User: Which surface does my minibinder cover on its target, an ATP cone domain-containing protein from Clostridium?

Target: MKVKKRDSRLQEFNLDKIKRTICNASDDIREPMTEGDLNFISDDIEEKVMKRFKDLVLSTELRKIIIETLNELGFRSVSESYENAGKLEEVNE

Starting binder: NKKETLDLVDFAIKEIIKNPSKENAAYLLDLLYAQLKKEKDEKLKKRIIAALVFVNSIYQEVYRSQ

Modelled complex:
């Protein structure tokens, strides 16, 4: 599974990077998540990605799945923090 | 099954109220996530998620109190 960035670069699908990104978003708002939270959320994100896509997922679609999963499990503040951080990075790239 | 899920949900809610520590919250979350992975009924999944949210709310309250 590859991730296609907005600038058409390809990256490996990396769950550890996704976990770190979510962890950073939760830390930014001082709502720490347990290792159990992060493990379940990352596994659930992977399952969704592998069901919906074969070999390639757009980074915009991956962001939507991350937001969806966080909201479904009640992490709405973390989801908002993640969404805001991603918008800033996309602008500043 | 249904009884197993509802018994765990009830236990987790009562237990975190009795012992609102970081360690107990992490323990209860691990149990709830394990049950959520094997539960197939969407209504029961929602009950487990509600318990997860409640346990996490207590965990965050304890964190803020330190």
């Amino acid at each position: 599974m590859k991730v296609k960035k907005r600038d058409s670069r390809l990256q490996e699908f990396n769950l550890d990077k996704i976990k770190r990104t979510i962890c950073n978003a939760s830390d930014d708002i001082r709502e720490p998540m347990t290792e159990g939270d992060l493990n379940f959320i990352s596994d659930d994100i992977e399952e969704k990605v592998m069901k919906r896509f074969k070999d390639l997922v757009l980074s915009t679609e991956l962001r939507k799945i991350i937001i969806e999963t966080l909201n479904e499990l009640g992490f709405r503040s973390v989801s908002e923090s993640y969404e805001n951080a991603g918008k800033l990075e996309e602008v500043n790239e | 099954n249904k009884k197993e899920t509802l018994d765990l949900v009830d236990f987790a809610i009562k237990e975190i109220i009795k012992n609102p520590s970081k360690e107990n919250a992490a323990y209860l979350l691990d149990l709830l996530y394990a049950q959520l992975k094997k539960e197939k009924d969407e209504k029961l999944k929602k009950r487990i998620i509600a318990a997860l949210v409640f346990v996490n709310s207590i965990y965050q309250e304890v964190y803020r109190s330190q």

Expert: It covers the target loop carrying Glu31, Pro32 and Thr34, the following helix with Gly36, Asp37, Phe40 and Asp43, and a hydrophobic patch at Leu73 and Phe75. The binder's second and third helices make the contacts. None of these binders has been made or tested, so structures and binding effects alike are predictions.

User: Binder Tyr33, in helix 2, rests against target Gly36, Asp37 and Phe40 and hydrogen-bonds to Asp37. Is Tyr33 to Lys expected to keep, gain or lose binding?

Expert: Likely to lose a great deal. The mutant has no reliable placement on the target. Lysine could pair with Asp37, but probably cannot replace the ring's broad packing surface.

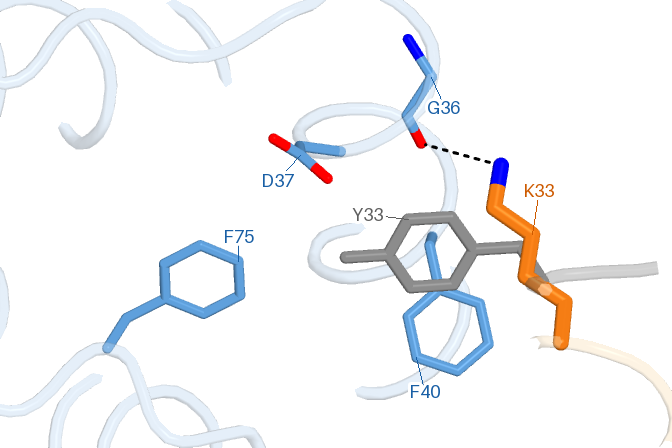
Tyr33 to Lys, with the old side chain gray, the new one orange, and target Gly36, Asp37, Phe40 and Phe75 blue. Here and below, any dashes link polar atoms that lie close in one sampled model; the discussion ignores those that don't recur across predictions.

User: Binder Tyr63, in helix 3, lies against target Pro32. Does the Tyr63 to Asn mutant hold on as well as before?

Expert: No, it is predicted to hold far less well, and its docking is uncertain. Aromatic rings stack well on proline, which a small amide presumably cannot match.

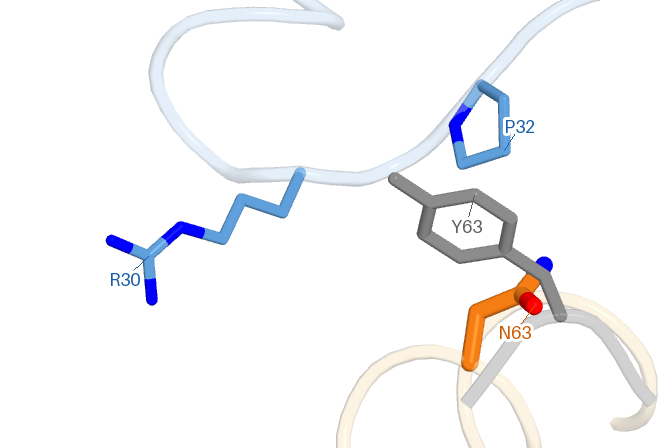
Tyr63 to Asn beside target Arg30 and Pro32.

User: Binder Lys37, in helix 2, touches target Phe40 and forms a salt bridge with Asp43. I'm considering ordering Lys37 to Phe. Does it bind better or worse?

Expert: Much worse in the prediction, with no dependable binding arrangement. Losing the charge pair may matter, or the rigid ring may crowd Phe40.

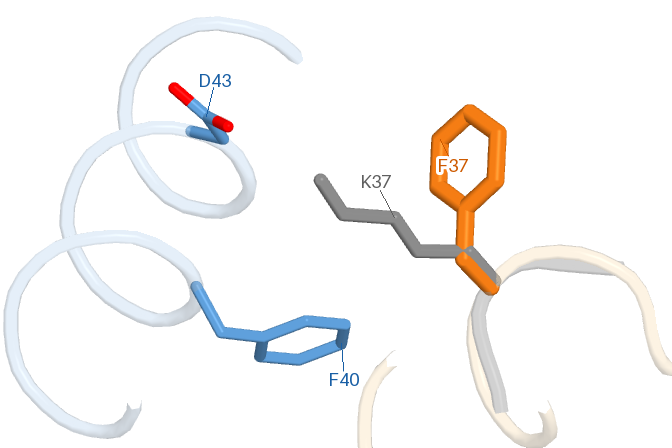
Lys37 to Phe, overlaid on the earlier pose, with target Phe40 and Asp43.

User: Binder Asn56, in helix 3, hydrogen-bonds to target Asp37 and contacts Phe75. How would you describe the impact of Asn56 to Lys?

Expert: Negative, most likely. The mutant's position on the target is unclear, and a positive charge near Asp37 is apparently insufficient by itself.

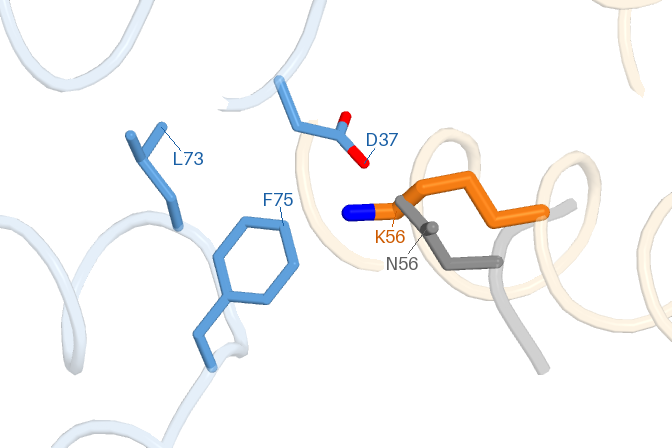
Asn56 to Lys with target Asp37, Leu73 and Phe75.

User: If we swap Tyr33 to Ser, removing the binder's ring from target Gly36, Asp37 and Phe40, does it hold on any differently?

Expert: Yes, its predicted hold weakens sharply, and no convincing complex emerges. Serine keeps a hydroxyl but is probably too short to bond to Asp37 or cover that helix face.

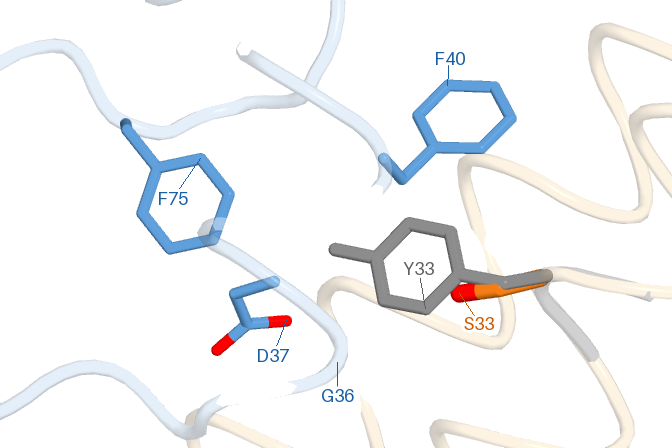
Tyr33 to Ser, overlaid on the earlier pose, with target Gly36, Asp37, Phe40 and Phe75.

User: Binder Gln60, in helix 3, meets target Glu31 and hydrogen-bonds to the Pro32 backbone. Does Gln60 to Asn give better affinity?

Expert: No, far poorer predicted affinity, without a trustworthy pose. Being both shorter and polar, asparagine may miss the hydrogen bond while offering little packing in exchange.

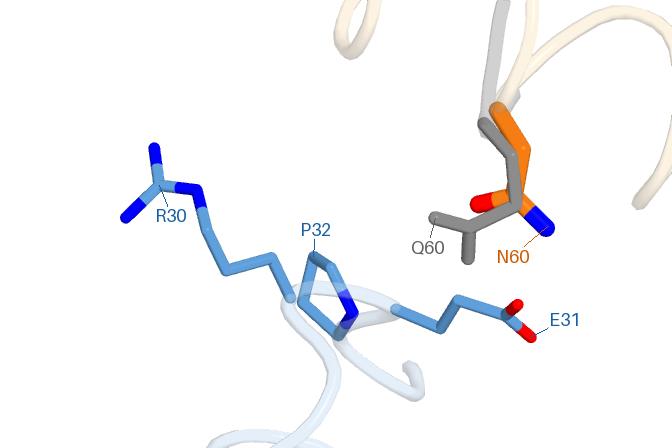
Gln60 to Asn, overlaid on the earlier pose, with target Arg30, Glu31 and Pro32.

User: Binder Leu36, in helix 2, nestles against target Phe40. Should Leu36 to Phe keep, gain or lose binding?

Expert: Likely to lose it heavily. The mutant cannot be placed with confidence. Both residues are hydrophobic, so the larger, flatter shape is the probable difficulty.

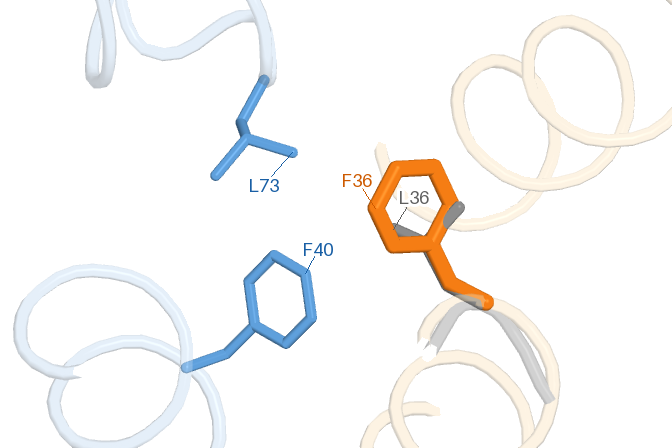
Leu36 to Phe, overlaid on the earlier pose, with target Phe40 and Leu73.

User: Binder Leu8, in helix 1, has no stable target contact, while Tyr63 covers target Pro32. With Leu8 to Val and Tyr63 to Ala together, does it hold on as well?

Expert: No, its modelled hold is much weaker and its placement unresolved. Uncovering Pro32 would fit the earlier result at binder position 63, but the two substitutions cannot be separated here.

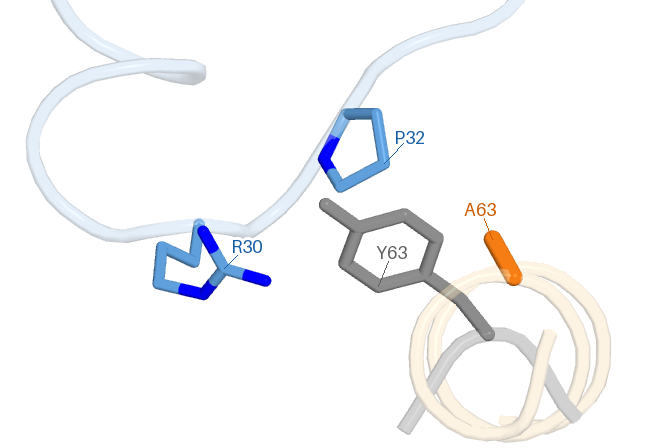
Tyr63 to Ala, overlaid on the earlier pose, with target Arg30 and Pro32.

User: Suppose I order Asn56 to Arg, changing the binder residue that meets target Asp37 and Phe75. Does it bind better or worse?

Expert: Better; predicted binding improves greatly. Arg56 forms a salt bridge with Asp37, hydrogen-bonds to the target's Leu73 backbone and lies against Phe75. Its flat guanidinium group can donate hydrogen bonds in several directions, probably linking these sites as lysine cannot. This mutant replaces the starting design as the template, the best design so far, on which substitutions are made and judged.

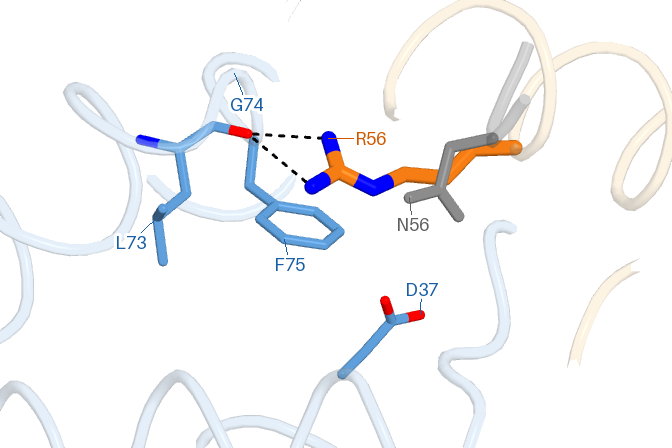
Asn56 to Arg with target Asp37, Leu73, Gly74 and Phe75.

User: Binder Ala26, in helix 2, grazes target Thr34, and Arg56 links target Asp37, Leu73 and Phe75. What is the impact of Ala26 to Met with Arg56 to Lys?

Expert: Strongly negative, most likely, with no clear binding mode. Lysine keeps the charge but probably loses arginine's network of bonds, although the methionine may also contribute.

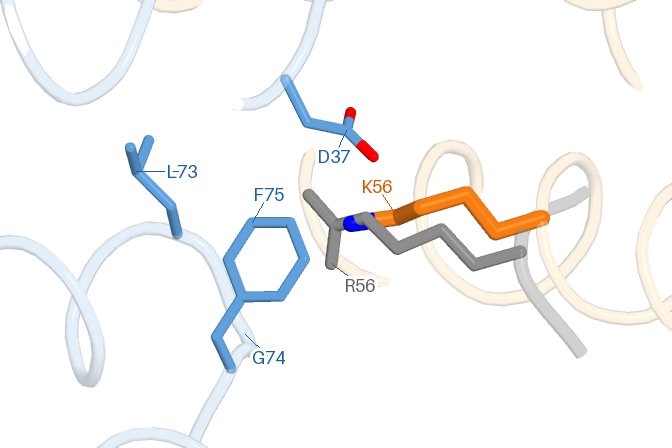
Arg56 to Lys with target Asp37, Leu73, Gly74 and Phe75.

User: If we swap only Arg56 to Met, facing those same target residues, does the binder hold on differently?

Expert: Yes, it is expected to lose much of its hold, and its docking becomes unreliable. Methionine is long and could pack against Phe75, but supplies neither the salt bridge nor the hydrogen bond donor, which likely explains the drop.

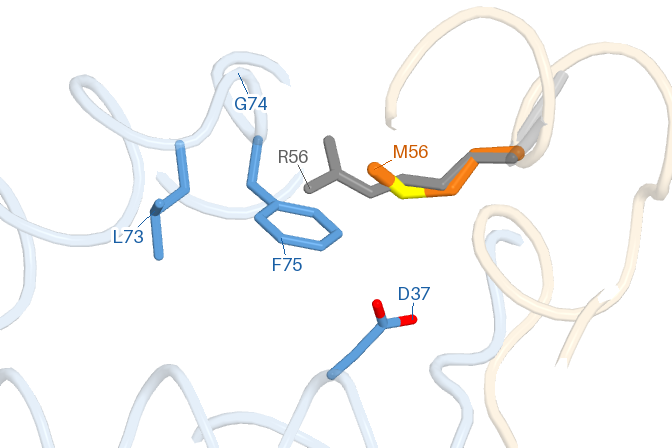
Arg56 to Met, overlaid on the earlier pose, with target Asp37, Leu73, Gly74 and Phe75.

User: Binder Tyr59, in helix 3, sits on target Pro32 and Thr34. Does Tyr59 to Gln give better affinity than the template has?

Expert: No, much poorer computed affinity. Gln59 only brushes Thr34, and binder Leu29 loses its own contact with that threonine. The ring seems to help seat the binder against this loop.

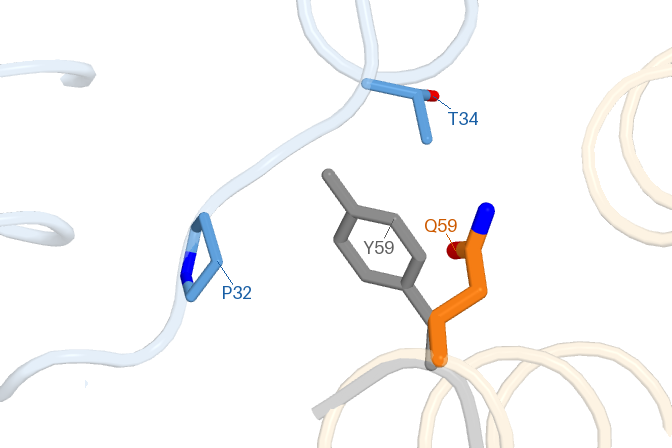
Tyr59 to Gln beside target Pro32 and Thr34.

User: Binder Lys3, in helix 1, makes no lasting target contact. Is Lys3 to Glu expected to keep, gain or lose binding?

Expert: Likely to keep it about the same. Glu3 does not engage the target either, presumably why reversing the charge matters little. The template retains Lys3.

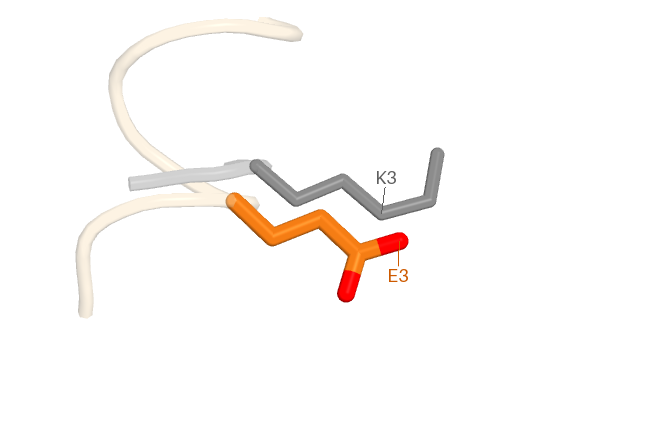
Lys3 to Glu, with no target residue close enough to draw.

User: With Tyr63 to Pro, replacing the binder's ring on target Pro32, does it still hold on as well?

Expert: No, it is predicted to hold less well. Pro63 makes no persistent contact, and binder Leu29 comes away from target Thr34. The missing ring is a likely cause, and proline may also disturb the helix end.

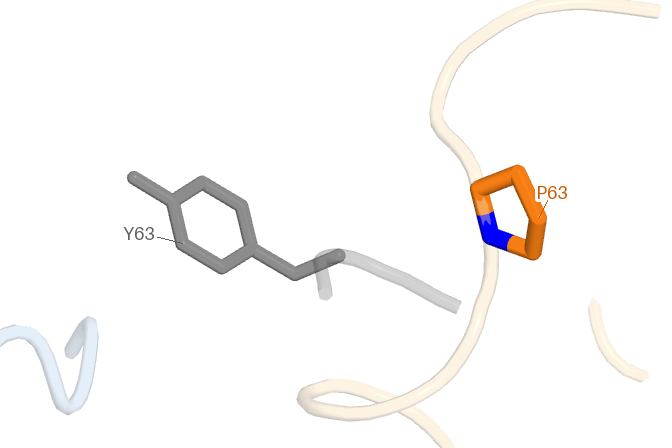
Tyr63 to Pro, with the old binder overlaid on the new pose and no target residue close enough to draw.

User: I'm weighing Arg56 to Phe, where the binder bonds to target Asp37 and Leu73 and touches Phe75. Better or worse than the template?

Expert: Worse; predicted binding drops steeply, leaving no credible pose. A flat hydrophobic ring apparently cannot stand in for arginine's polar interactions.

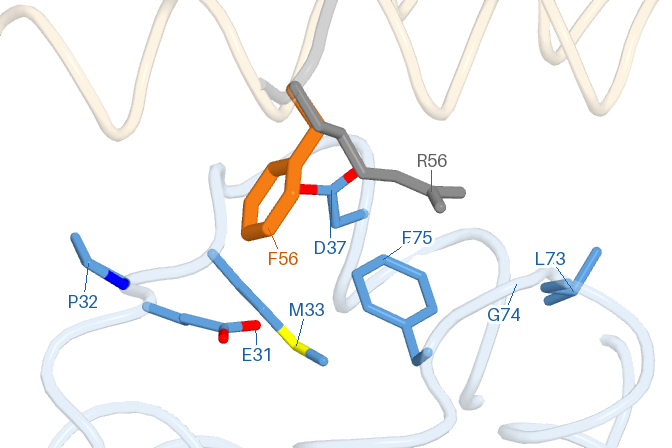
Arg56 to Phe, overlaid on the earlier pose, with target residues including Asp37, Leu73 and Phe75.

User: How would you describe the impact of Tyr59 to Asp, where the binder covers target Pro32 and Thr34?

Expert: Very negative, most likely. Asp59 has no stable target contact. Binder Leu29 also loses target Thr34, Arg56 loses its salt bridge to Asp37, and Gln60 stops packing against Glu31. As with glutamine, removing the ring seems to loosen neighbouring contacts, and a negative charge may suit this acidic surface poorly.

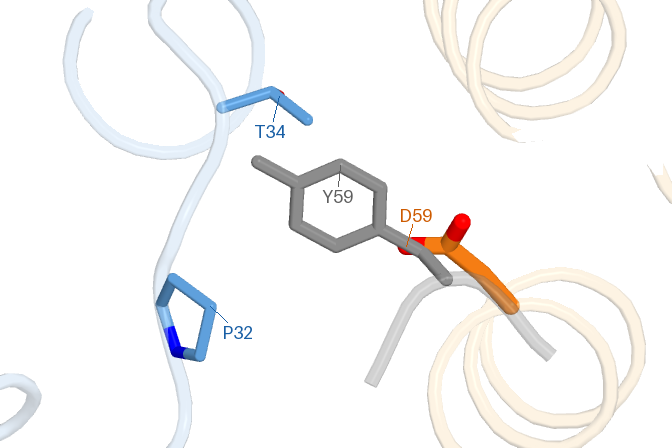
Tyr59 to Asp beside target Pro32 and Thr34.

User: Binder Arg47 and Val62, both in helix 3, lack steady target contacts. If we swap Arg47 to Leu and Val62 to Leu, does it hold on differently?

Expert: Yes, it is predicted to hold on better, and both substitutions enter the template. Neither leucine engages the target, while binder Leu29 loses target Thr34 and Arg56 loses its salt bridge to Asp37. The contacts do not explain the gain, and neither substitution can be credited alone.

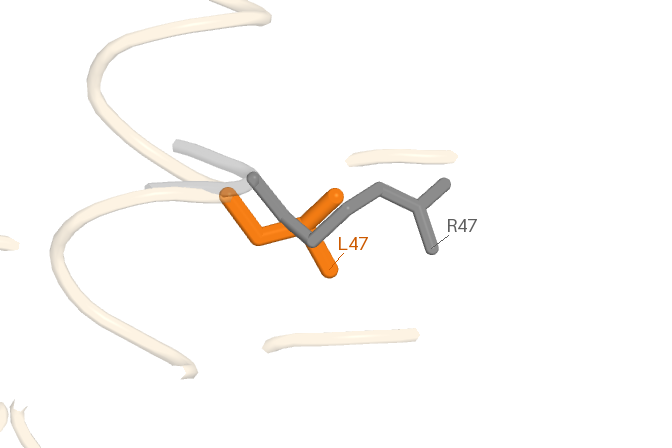
Arg47 to Leu, with no target residue close enough to draw.

User: In this template, binder Gln60 leans on target Glu31. Does Gln60 to Ile give better affinity?

Expert: Yes, better predicted affinity, so Ile60 joins the template. It keeps the Glu31 contact, and binder Arg56 regains its salt bridge to Asp37. Binder Tyr63 now reaches target Arg30, and binder Arg64 approaches Arg30 too, despite their like charges. Unlike asparagine, isoleucine offers a branched nonpolar surface, which may fit against the carbon atoms of Glu31 and settle the helix on the loop.

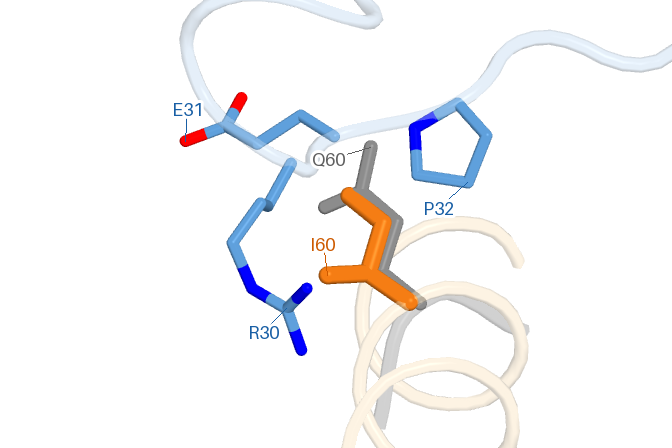
Gln60 to Ile with target Arg30, Glu31 and Pro32.

User: Binder Ala26 skims target Thr34, while Tyr33 covers target Gly36, Asp37 and Phe40 and bonds to Asp37. Is Ala26 to His with Tyr33 to Ser expected to keep, gain or lose binding?

Expert: Likely to lose a lot. His26 packs against Thr34 and binder Lys37 regains a salt bridge to target Asp43, but Ser33 scarcely reaches Asp37 and Phe40, and Arg56 loses its salt bridge. Ser33 was already very damaging alone, so it is the probable cause; the histidine's own effect is unknown.

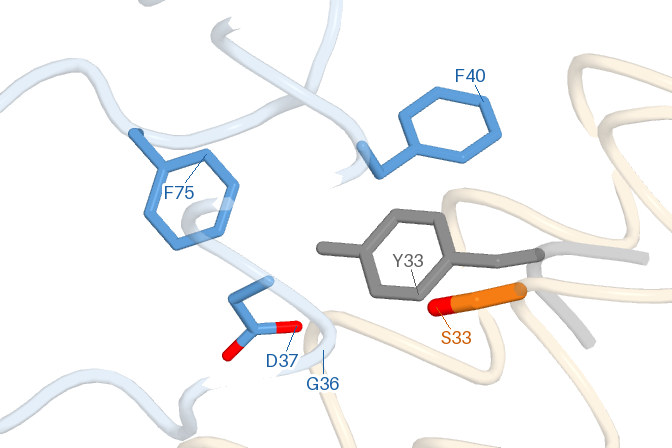
Tyr33 to Ser with target Gly36, Asp37, Phe40 and Phe75.

User: Which design comes out best, and what does this target want from a binder?

Expert: The best carries Arg47 to Leu, Asn56 to Arg, Gln60 to Ile and Val62 to Leu. It is predicted to bind far better than the starting design, with a confidently modelled interface.

Final binder: NKKETLDLVDFAIKEIIKNPSKENAAYLLDLLYAQLKKEKDEKLKKLIIAALVFVRSIYIELYRSQ

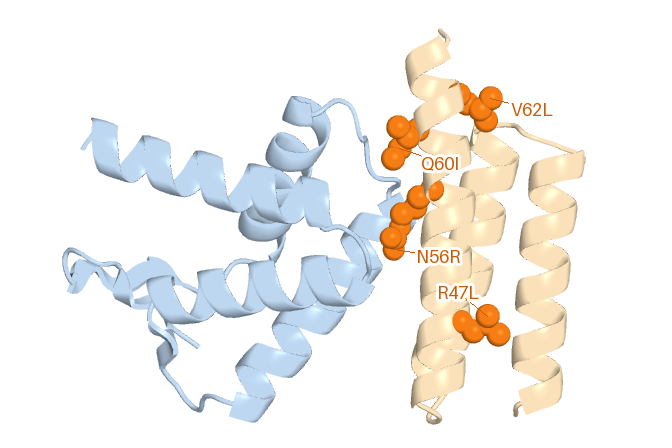
The final complex, with the target pale blue, the binder pale orange, and side chains that differ from the start as orange spheres.

On binder helix 2, the predictions favor tyrosine at 33, covering target Gly36, Asp37 and Phe40 while hydrogen-bonding to Asp37, and leucine at 36 against Phe40. On helix 3 they favor arginine at 56, joining target Asp37, the Leu73 backbone and Phe75. Binder Ile49 also touches Leu73, though no mutant probes it.

Along the target's loop, they favor ring and nonpolar packing: tyrosine at 59 on Pro32 and Thr34, isoleucine at 60 on Glu31, and tyrosine at 63 on Arg30 and Pro32. In the final model, binder Arg64 also rests against target Arg30 and hydrogen-bonds to the Ile29 and Arg30 backbones. The leucines at binder positions 47 and 62 are favored as a pair, for unclear reasons.

The predictions argue against replacing these tyrosines with small or flexible residues, putting phenylalanine at 36 or 37, shortening position 60 to asparagine, or using lysine, methionine or phenylalanine at 56, where neither charge nor hydrophobic bulk alone appears to be enough.